# Nanobody substitutions against a bacterial GIY-YIG domain-containing protein

Target, a GIY-YIG domain-containing protein from bacteria (possibly a single domain of it): MAYTVYVLKDELKNTYTGYTSDLERRIWEHNNKITRSTRKGKNWKVVYTKEFEIKSEALKYEQFLKSGKGRELLKSWGVV

Starting nanobody, numbered sequentially along the chain: QVQLQESGGGTVQPGGSLKLSCSAAPEESGFIRAMGWFRQAPGQEREFVAGIKWKDGSTYYADSVKGRFTISRDNAMNAVYLQMNSVKAEDTAVYYCAALIVLPGIRRPIIEAYWGQGTQVTVSS

Computed backbone of the complex, before any changes:
């Protein structure tokens, strides 16, 4: 079972970092919370993914990306 | 921009069948990652119904429709279908097509979600 660490960015420049074993469903769930419209309003985009075979490694990497150093890395990549 | 064109909604009797269709027209630089269906009944939050991953065609379903609904795809037509069998009154809802599209990003590909306008399915005697 694969685990994906992902970063989302919406039209307002908000970001969200998470992990999941079902990336497609999770992306749709995040976008479902902007539900007054199915149109492109505050659409969340996936701007980063990394896959792991081991859950604990995915969790560690998610925590790293939420840290100050992780955020700096994401900025250096141009994703945030 | 990706536009989703839904069709097939209508009125059906309990126990009957209906087939919904949706096609996507991604720009030349875009690729379908997944397509699927959500639904929203009056007074309720929109809920997941079914999805299909484009890479390997694997399917997944909400428990409430498992065994009754079948999702399928046509890669050449960029289309997804929802075959609804043994429909129940609780299946009455607006059904929304959804697509996840991979697009070029600055340094990495991005994935965007797109939604259709919705098609009404009404189950009544």
């Amino acid at each position: 079972m694969a685990y994906t660490v992902y970063v989302l960015k919406d039209e307002l420049k908000n970001t969200y970092t998470g992990y999941t074993s079902d990336l497609e469903r999770r992306i749709w769930e995040h976008n479902n919370k902007i539900t007054r419209s199915t149109r492109k309003g505050k659409n969340w985009k996936v701007v980063y993914t990394k896959e792991f075979e081991i859950k604990s490694e995915a969790l560690k990497y998610e925590q790293f990306l939420k840290s100050g150093k992780g955020r700096e890395l994401l900025k250096s990549w141009g994703v945030v | 921009q990706v536009q989703l064109q839904e069709s097939g909604g209508g009125t059906v009797q309990p126990g009957g069948s209906l087939k919904l269709s949706c096609s996507a027209a991604p720009e030349e630089s875009g690729f379908i990652r997944a397509m699927g269906w959500f639904r929203q009944a009056p007074g309720q939050e929109r809920e997941f119904v079914a999805g299909i991953k484009w890479k390997d065609g694997s399917t997944y379903y909400a428990d409430s429709v498992k065994g009754r609904f079948t999702i399928s795809r046509d890669n050449a037509m960029n289309a997804v279908y929802l075959q609804m069998n043994s429909v129940k009154a609780e299946d009455t809802a607006v059904y929304y097509c959804a697509a996840l599209i991979v697009l070029p990003g600055i340094r990495r590909p991005i994935i965007e979600a797109y939604w259709g306008q919705g098609t009404q399915v009404t189950v009544s005697s």

None of these binders has been made or tested, and all structures and binding effects are predictions.

Design 1. I111L changes a CDR3 residue that rests against the target's I27 and V46 and shares a backbone hydrogen bond with V46. The design is predicted to bind worse than the starting nanobody, which remains the working design. L111 keeps both interactions with V46 but loses I27, and a new backbone hydrogen bond from binder A99 to target W28 does not compensate. Isoleucine's branching probably suits the space between the target's helix and strand better.

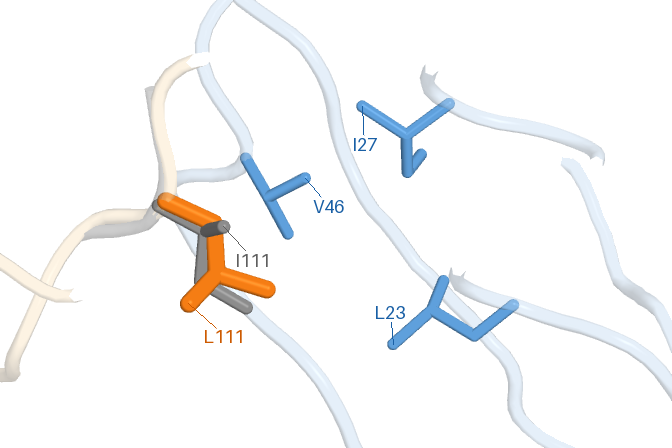
I111L near target L23, I27 and V46, with the old side chain in gray, the new one in orange and target residues in blue. These views use one predicted model apiece and draw its polar contacts as dashes; the text goes by what most predictions agree on, which may be fewer bonds.

Design 2. L100Y replaces the CDR3 leucine that sits against E24, I27 and W28 on the target helix. Predicted binding is sharply reduced. The nanobody can no longer be placed on the target with confidence, so its new contacts are unknown. The site likely cannot accommodate a large, rigid ring.

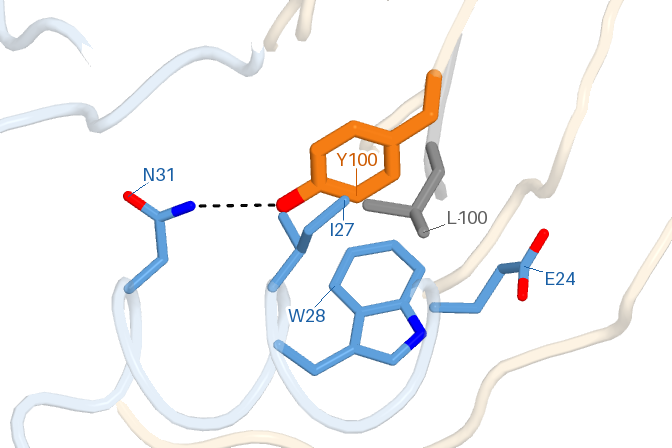
L100Y with target E24, I27, W28 and N31.

Design 3. In CDR2, Y60H alters a tyrosine that lies along the target's R25. This design underperforms the working design in silico. H60 makes no consistent contact with the target, which suggests that a smaller, more polar ring is a poor partner for the long arginine side chain.

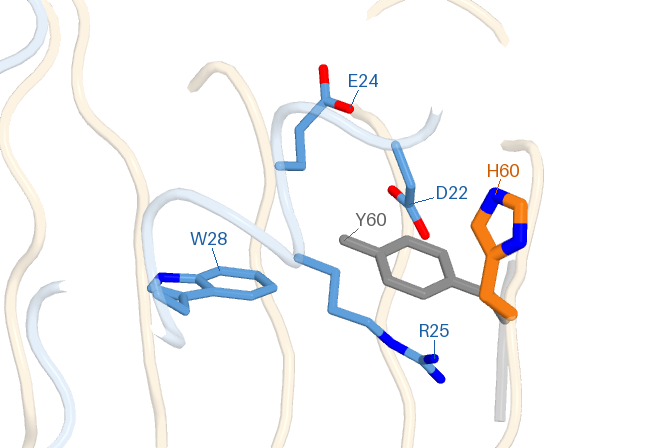
Y60H with target D22, E24, R25 and W28.

Design 4. R107K exchanges one positive side chain for another in CDR3, where the arginine leans on W77 near the target's C-terminus. Predicted binding is essentially unchanged, and the working design keeps R107. The lysine only grazes target S76 and W77, so the closer arginine contact appears to add little.

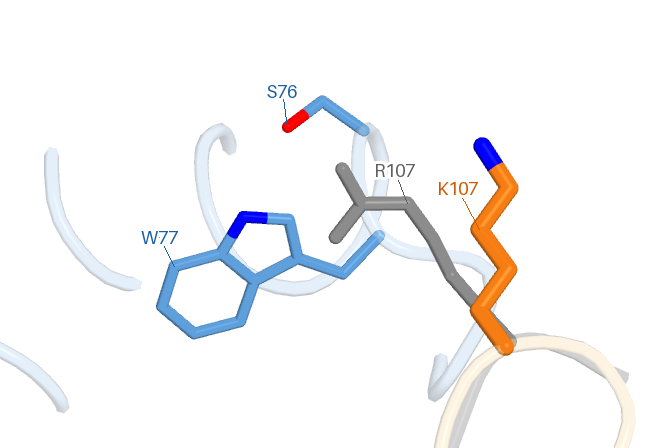
R107K with target S76 and W77.

Design 5. L100I puts an isomer in place of the CDR3 leucine that meets target E24, I27 and W28. It scores far below the working design in the predictions. No reliable binding arrangement emerges. Since size and hydrophobicity are preserved, shape is the likely issue: isoleucine branches next to the backbone, whereas leucine branches one carbon farther out.

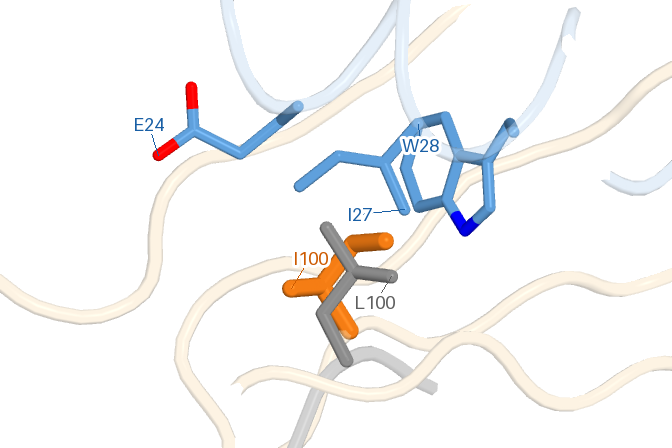
L100I with target E24, I27 and W28.

Design 6. I110L swaps the CDR3 isoleucine that contacts V47 on the target strand. The result is predicted to bind worse. L110 still lies against V47, so the contacts do not explain the loss.

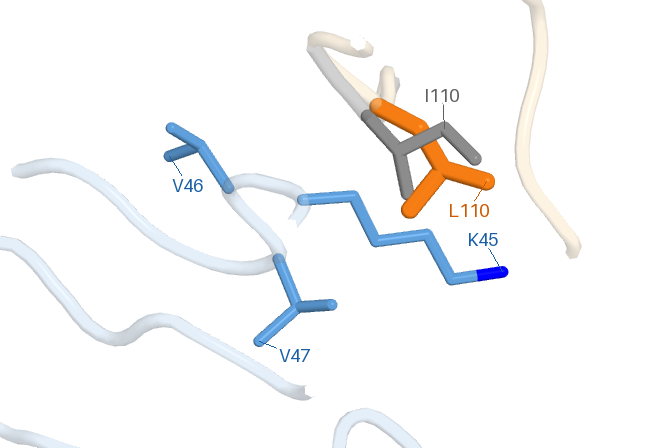
I110L with target K45, V46 and V47.

Design 7. Y60I trades the CDR2 ring that touches target R25 for a branched aliphatic side chain. Predicted binding stays about level, and the substitution is not kept. I60 leaves R25 and just brushes target D22, while binder A99 gains a backbone hydrogen bond to target W28 and framework W115 settles against that same residue. These gains may offset the lost contact.

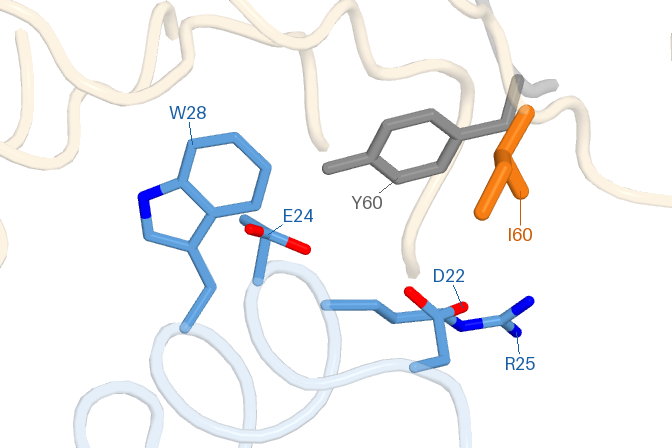
Y60I with target D22, E24, R25 and W28.

Design 8. P109L replaces a CDR3 proline that makes only glancing contact with target V46. The design underperforms in silico. L109 has the same marginal contact, so the interface offers no clear explanation. Proline restricts the backbone, and it may help hold this stretch of the loop in position beside the target strand.

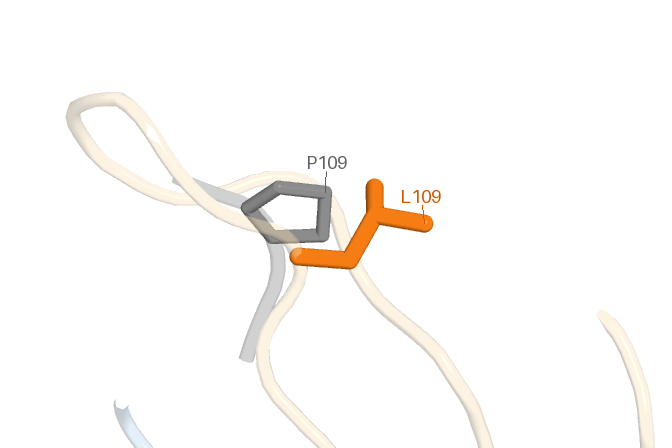
P109L, with no target residue near enough to be drawn.

Design 9. G51V adds a branched side chain to a CDR2 glycine at the fringe of the target's W28. The design is predicted to bind much worse. Its placement on the target becomes uncertain. A plausible reading is that the absence of a side chain here leaves room for W28 and the binder residues around it.

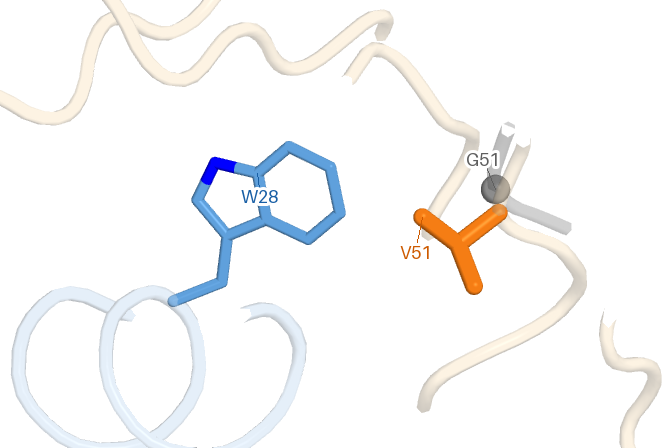
G51V with target W28.

Design 10. Y60F removes the hydroxyl from the CDR2 tyrosine lying along target R25. Predicted binding is improved, and this becomes the working design. F60 keeps R25 and also reaches target W28, which gains the backbone hydrogen bond with binder A99 and the contact with binder W115. Those last gains also came with Y60I, without a net benefit. The advantage therefore probably lies in a nonpolar ring that spans both R25 and W28, which tyrosine, histidine and isoleucine do not achieve.

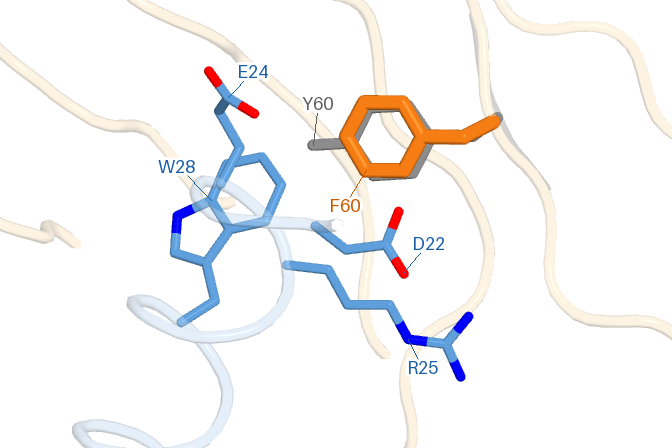
Y60F with target D22, E24, R25 and W28.

Design 11. I111Q brings a polar amide to the CDR3 position that contacts target I27 and V46 and pairs with the V46 backbone. It scores far below the Y60F working design in silico. The prediction yields no dependable complex. Glutamine is likely costly to bury between hydrophobic residues, and together with the leucine result this points to a need for both nonpolar character and the right shape.

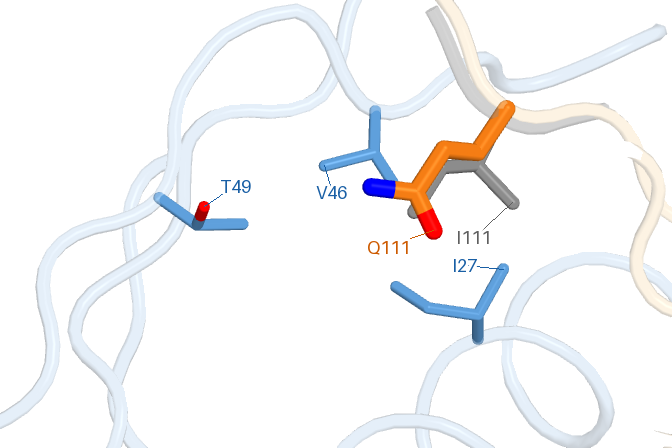
I111Q with target I27, V46 and T49.

Design 12. In CDR1, R33Y replaces an arginine that touches the target's E24 and forms a salt bridge with it. Predicted binding is greatly reduced. Y33 lies against target L23 and E24, and binder F60 picks up E24, but the salt bridge is gone. Binder K53 also loses its salt bridge to E24, and binder I111 slips off target I27. The added nonpolar contact is apparently a poor exchange for charge pairing with this glutamate.

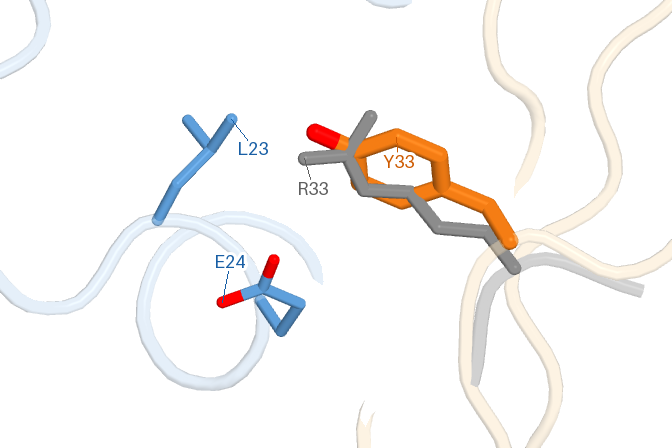
R33Y with target L23 and E24.

Design 13. G51N places a small polar side chain on the CDR2 glycine that skims target W28. The design underperforms by a wide margin in silico. N51 does contact W28, but binder F48 and F60 both lose their hold on it. The asparagine seems to displace better partners, which fits the idea from G51V that this space needs to stay open.

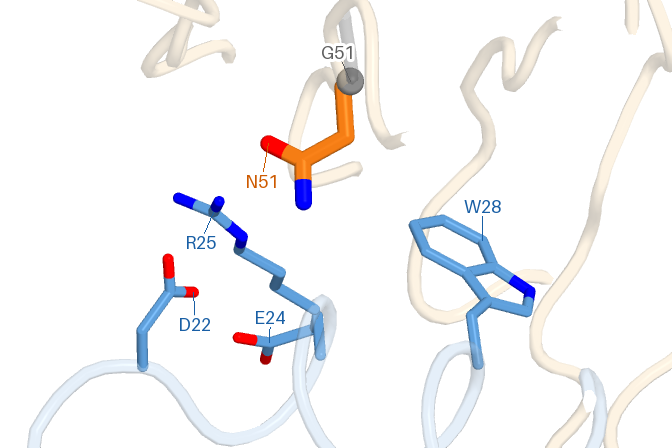
G51N with target D22, E24, R25 and W28.

Design 14. G36A adds a methyl group to a CDR1 glycine that is also in faint contact with target W28. It is predicted to bind worse than the working design. A36 presses against W28, which loses its contact with binder F60 and its hydrogen bond with the backbone of binder A99. Even a methyl group may be enough to push the tryptophan out of its preferred seat.

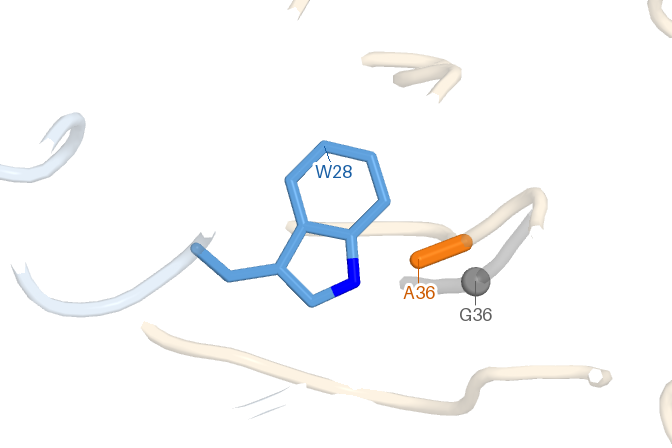
G36A with target W28.

Design 15. I110K introduces a positive charge in CDR3, where the working design's isoleucine now only lightly touches target K45, V46 and V47. Predicted binding drops steeply. K110 ends up close to the target's K45, and repulsion between the like charges is the probable cause.

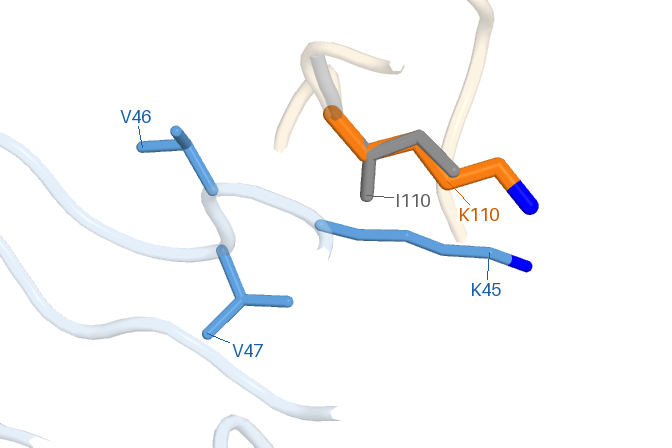
I110K with target K45, V46 and V47.

Design 16. I110E puts a negative charge in place of the same isoleucine, with its loose contact to target K45, V46 and V47. The design outperforms the working design in silico and takes its place, carrying both Y60F and I110E. E110 forms a salt bridge with K45 and rests against V47. With leucine giving no benefit and lysine a large penalty, charge complementarity to K45 is the likely source of the gain.

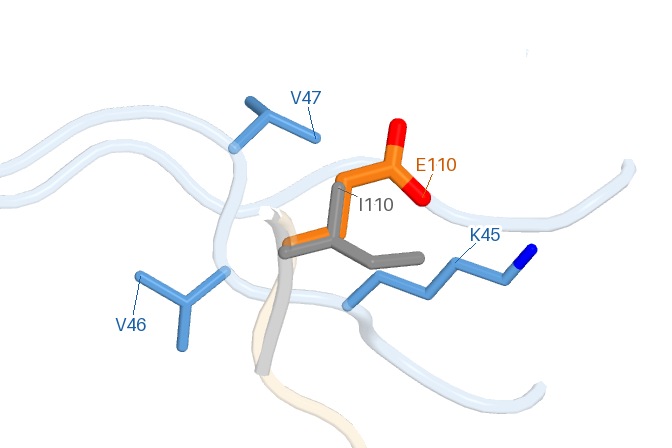
I110E with target K45, V46 and V47.

Design 17. G36E installs a long acidic side chain at the CDR1 glycine bordering target W28. The design is predicted to bind far worse. The nanobody finds no well-defined position on the target. Glutamate presumably worsens the crowding suggested by alanine, and it would also bury a charge among nonpolar residues.

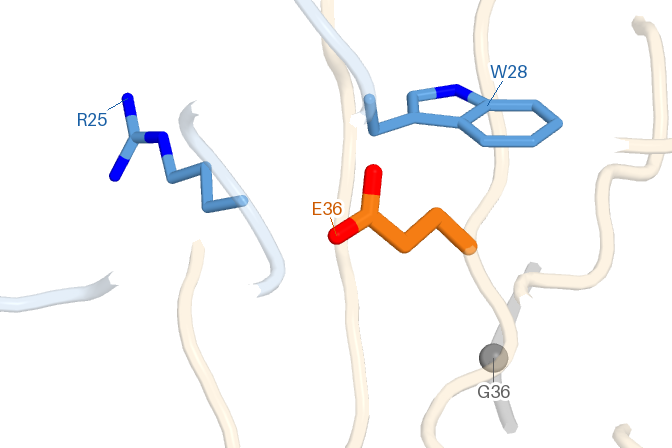
G36E with target R25 and W28.

Design 18. L100I is applied again, now alongside Y60F and I110E, to the CDR3 leucine that contacts target E24, I27 and W28. In the predictions it scores well below the working design, a large loss. The modelled complex is once more unreliable. Gains elsewhere on the interface do not seem to relax the requirement for leucine's shape.

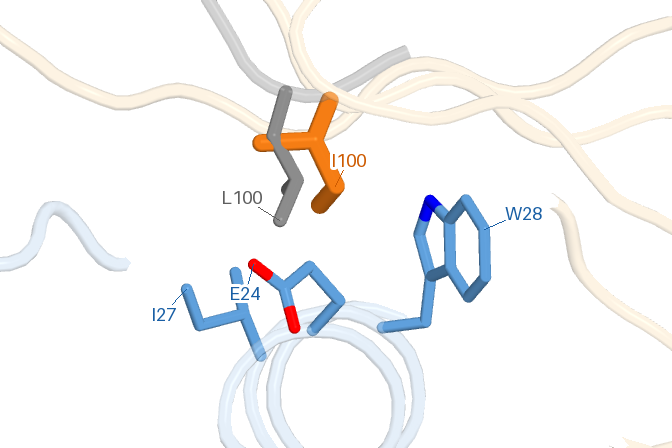
L100I with target E24, I27 and W28.

Design 19. R107K is also repeated on this background, where the CDR3 arginine still lies against target W77. Predicted binding shows no real change, and R107 is retained. K107 makes only fleeting contact with target W77 and G78, again suggesting that this edge of the interface accepts either basic residue.

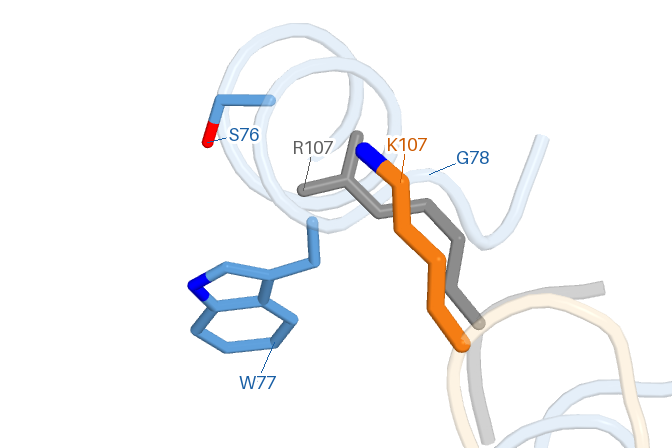
R107K with target S76, W77 and G78.

The best design overall is design 16, which differs from the starting nanobody by Y60F and I110E. It is predicted to bind far better than the start, with moderate confidence in the modelled interface.

Final sequence: QVQLQESGGGTVQPGGSLKLSCSAAPEESGFIRAMGWFRQAPGQEREFVAGIKWKDGSTFYADSVKGRFTISRDNAMNAVYLQMNSVKAEDTAVYYCAALIVLPGIRRPEIEAYWGQGTQVTVSS

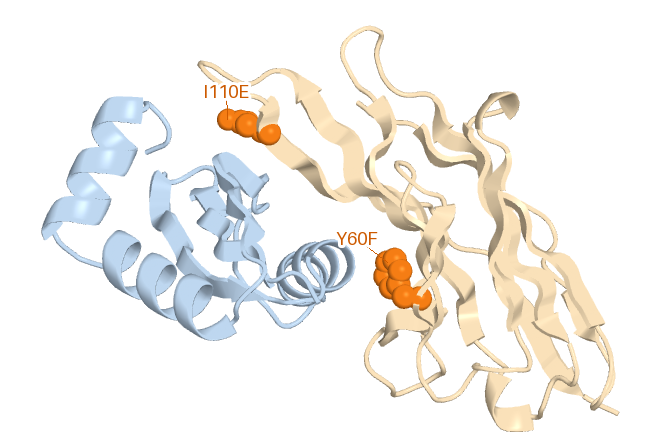
The whole final complex, with the target in pale blue, the binder in pale orange and the side chains that differ from the start as orange spheres.

The predictions favor a binder that encloses the target's W28 while holding both its helix and the neighboring strand. Binder A34, F38, F48, F60, A98, L100 and W115 surround W28, and the A99 backbone hydrogen bonds to it. Among the residues tried, position 60 does best with phenylalanine, position 100 with leucine and position 111 with isoleucine, which links target I27 to V46. Binder positions 36 and 51 are best left as glycine, probably to give W28 room.

Around this core, the predictions favor opposite charges: binder R33 and K53 for target E24, and binder E110 and E112 for target K45. Binder R46 adds hydrogen bonding to target N32, although it was not varied. Proline is preferred to leucine at binder position 109, while position 107 tolerates arginine or lysine.

The changes to avoid are added bulk at binder positions 36 and 51, altered shape at 100 or 111, polar replacements such as histidine at 60 or glutamine at 111, loss of the positive charge at 33, and a positive charge facing target K45. A new contact with W28 is not expected to help if it displaces the residues already there.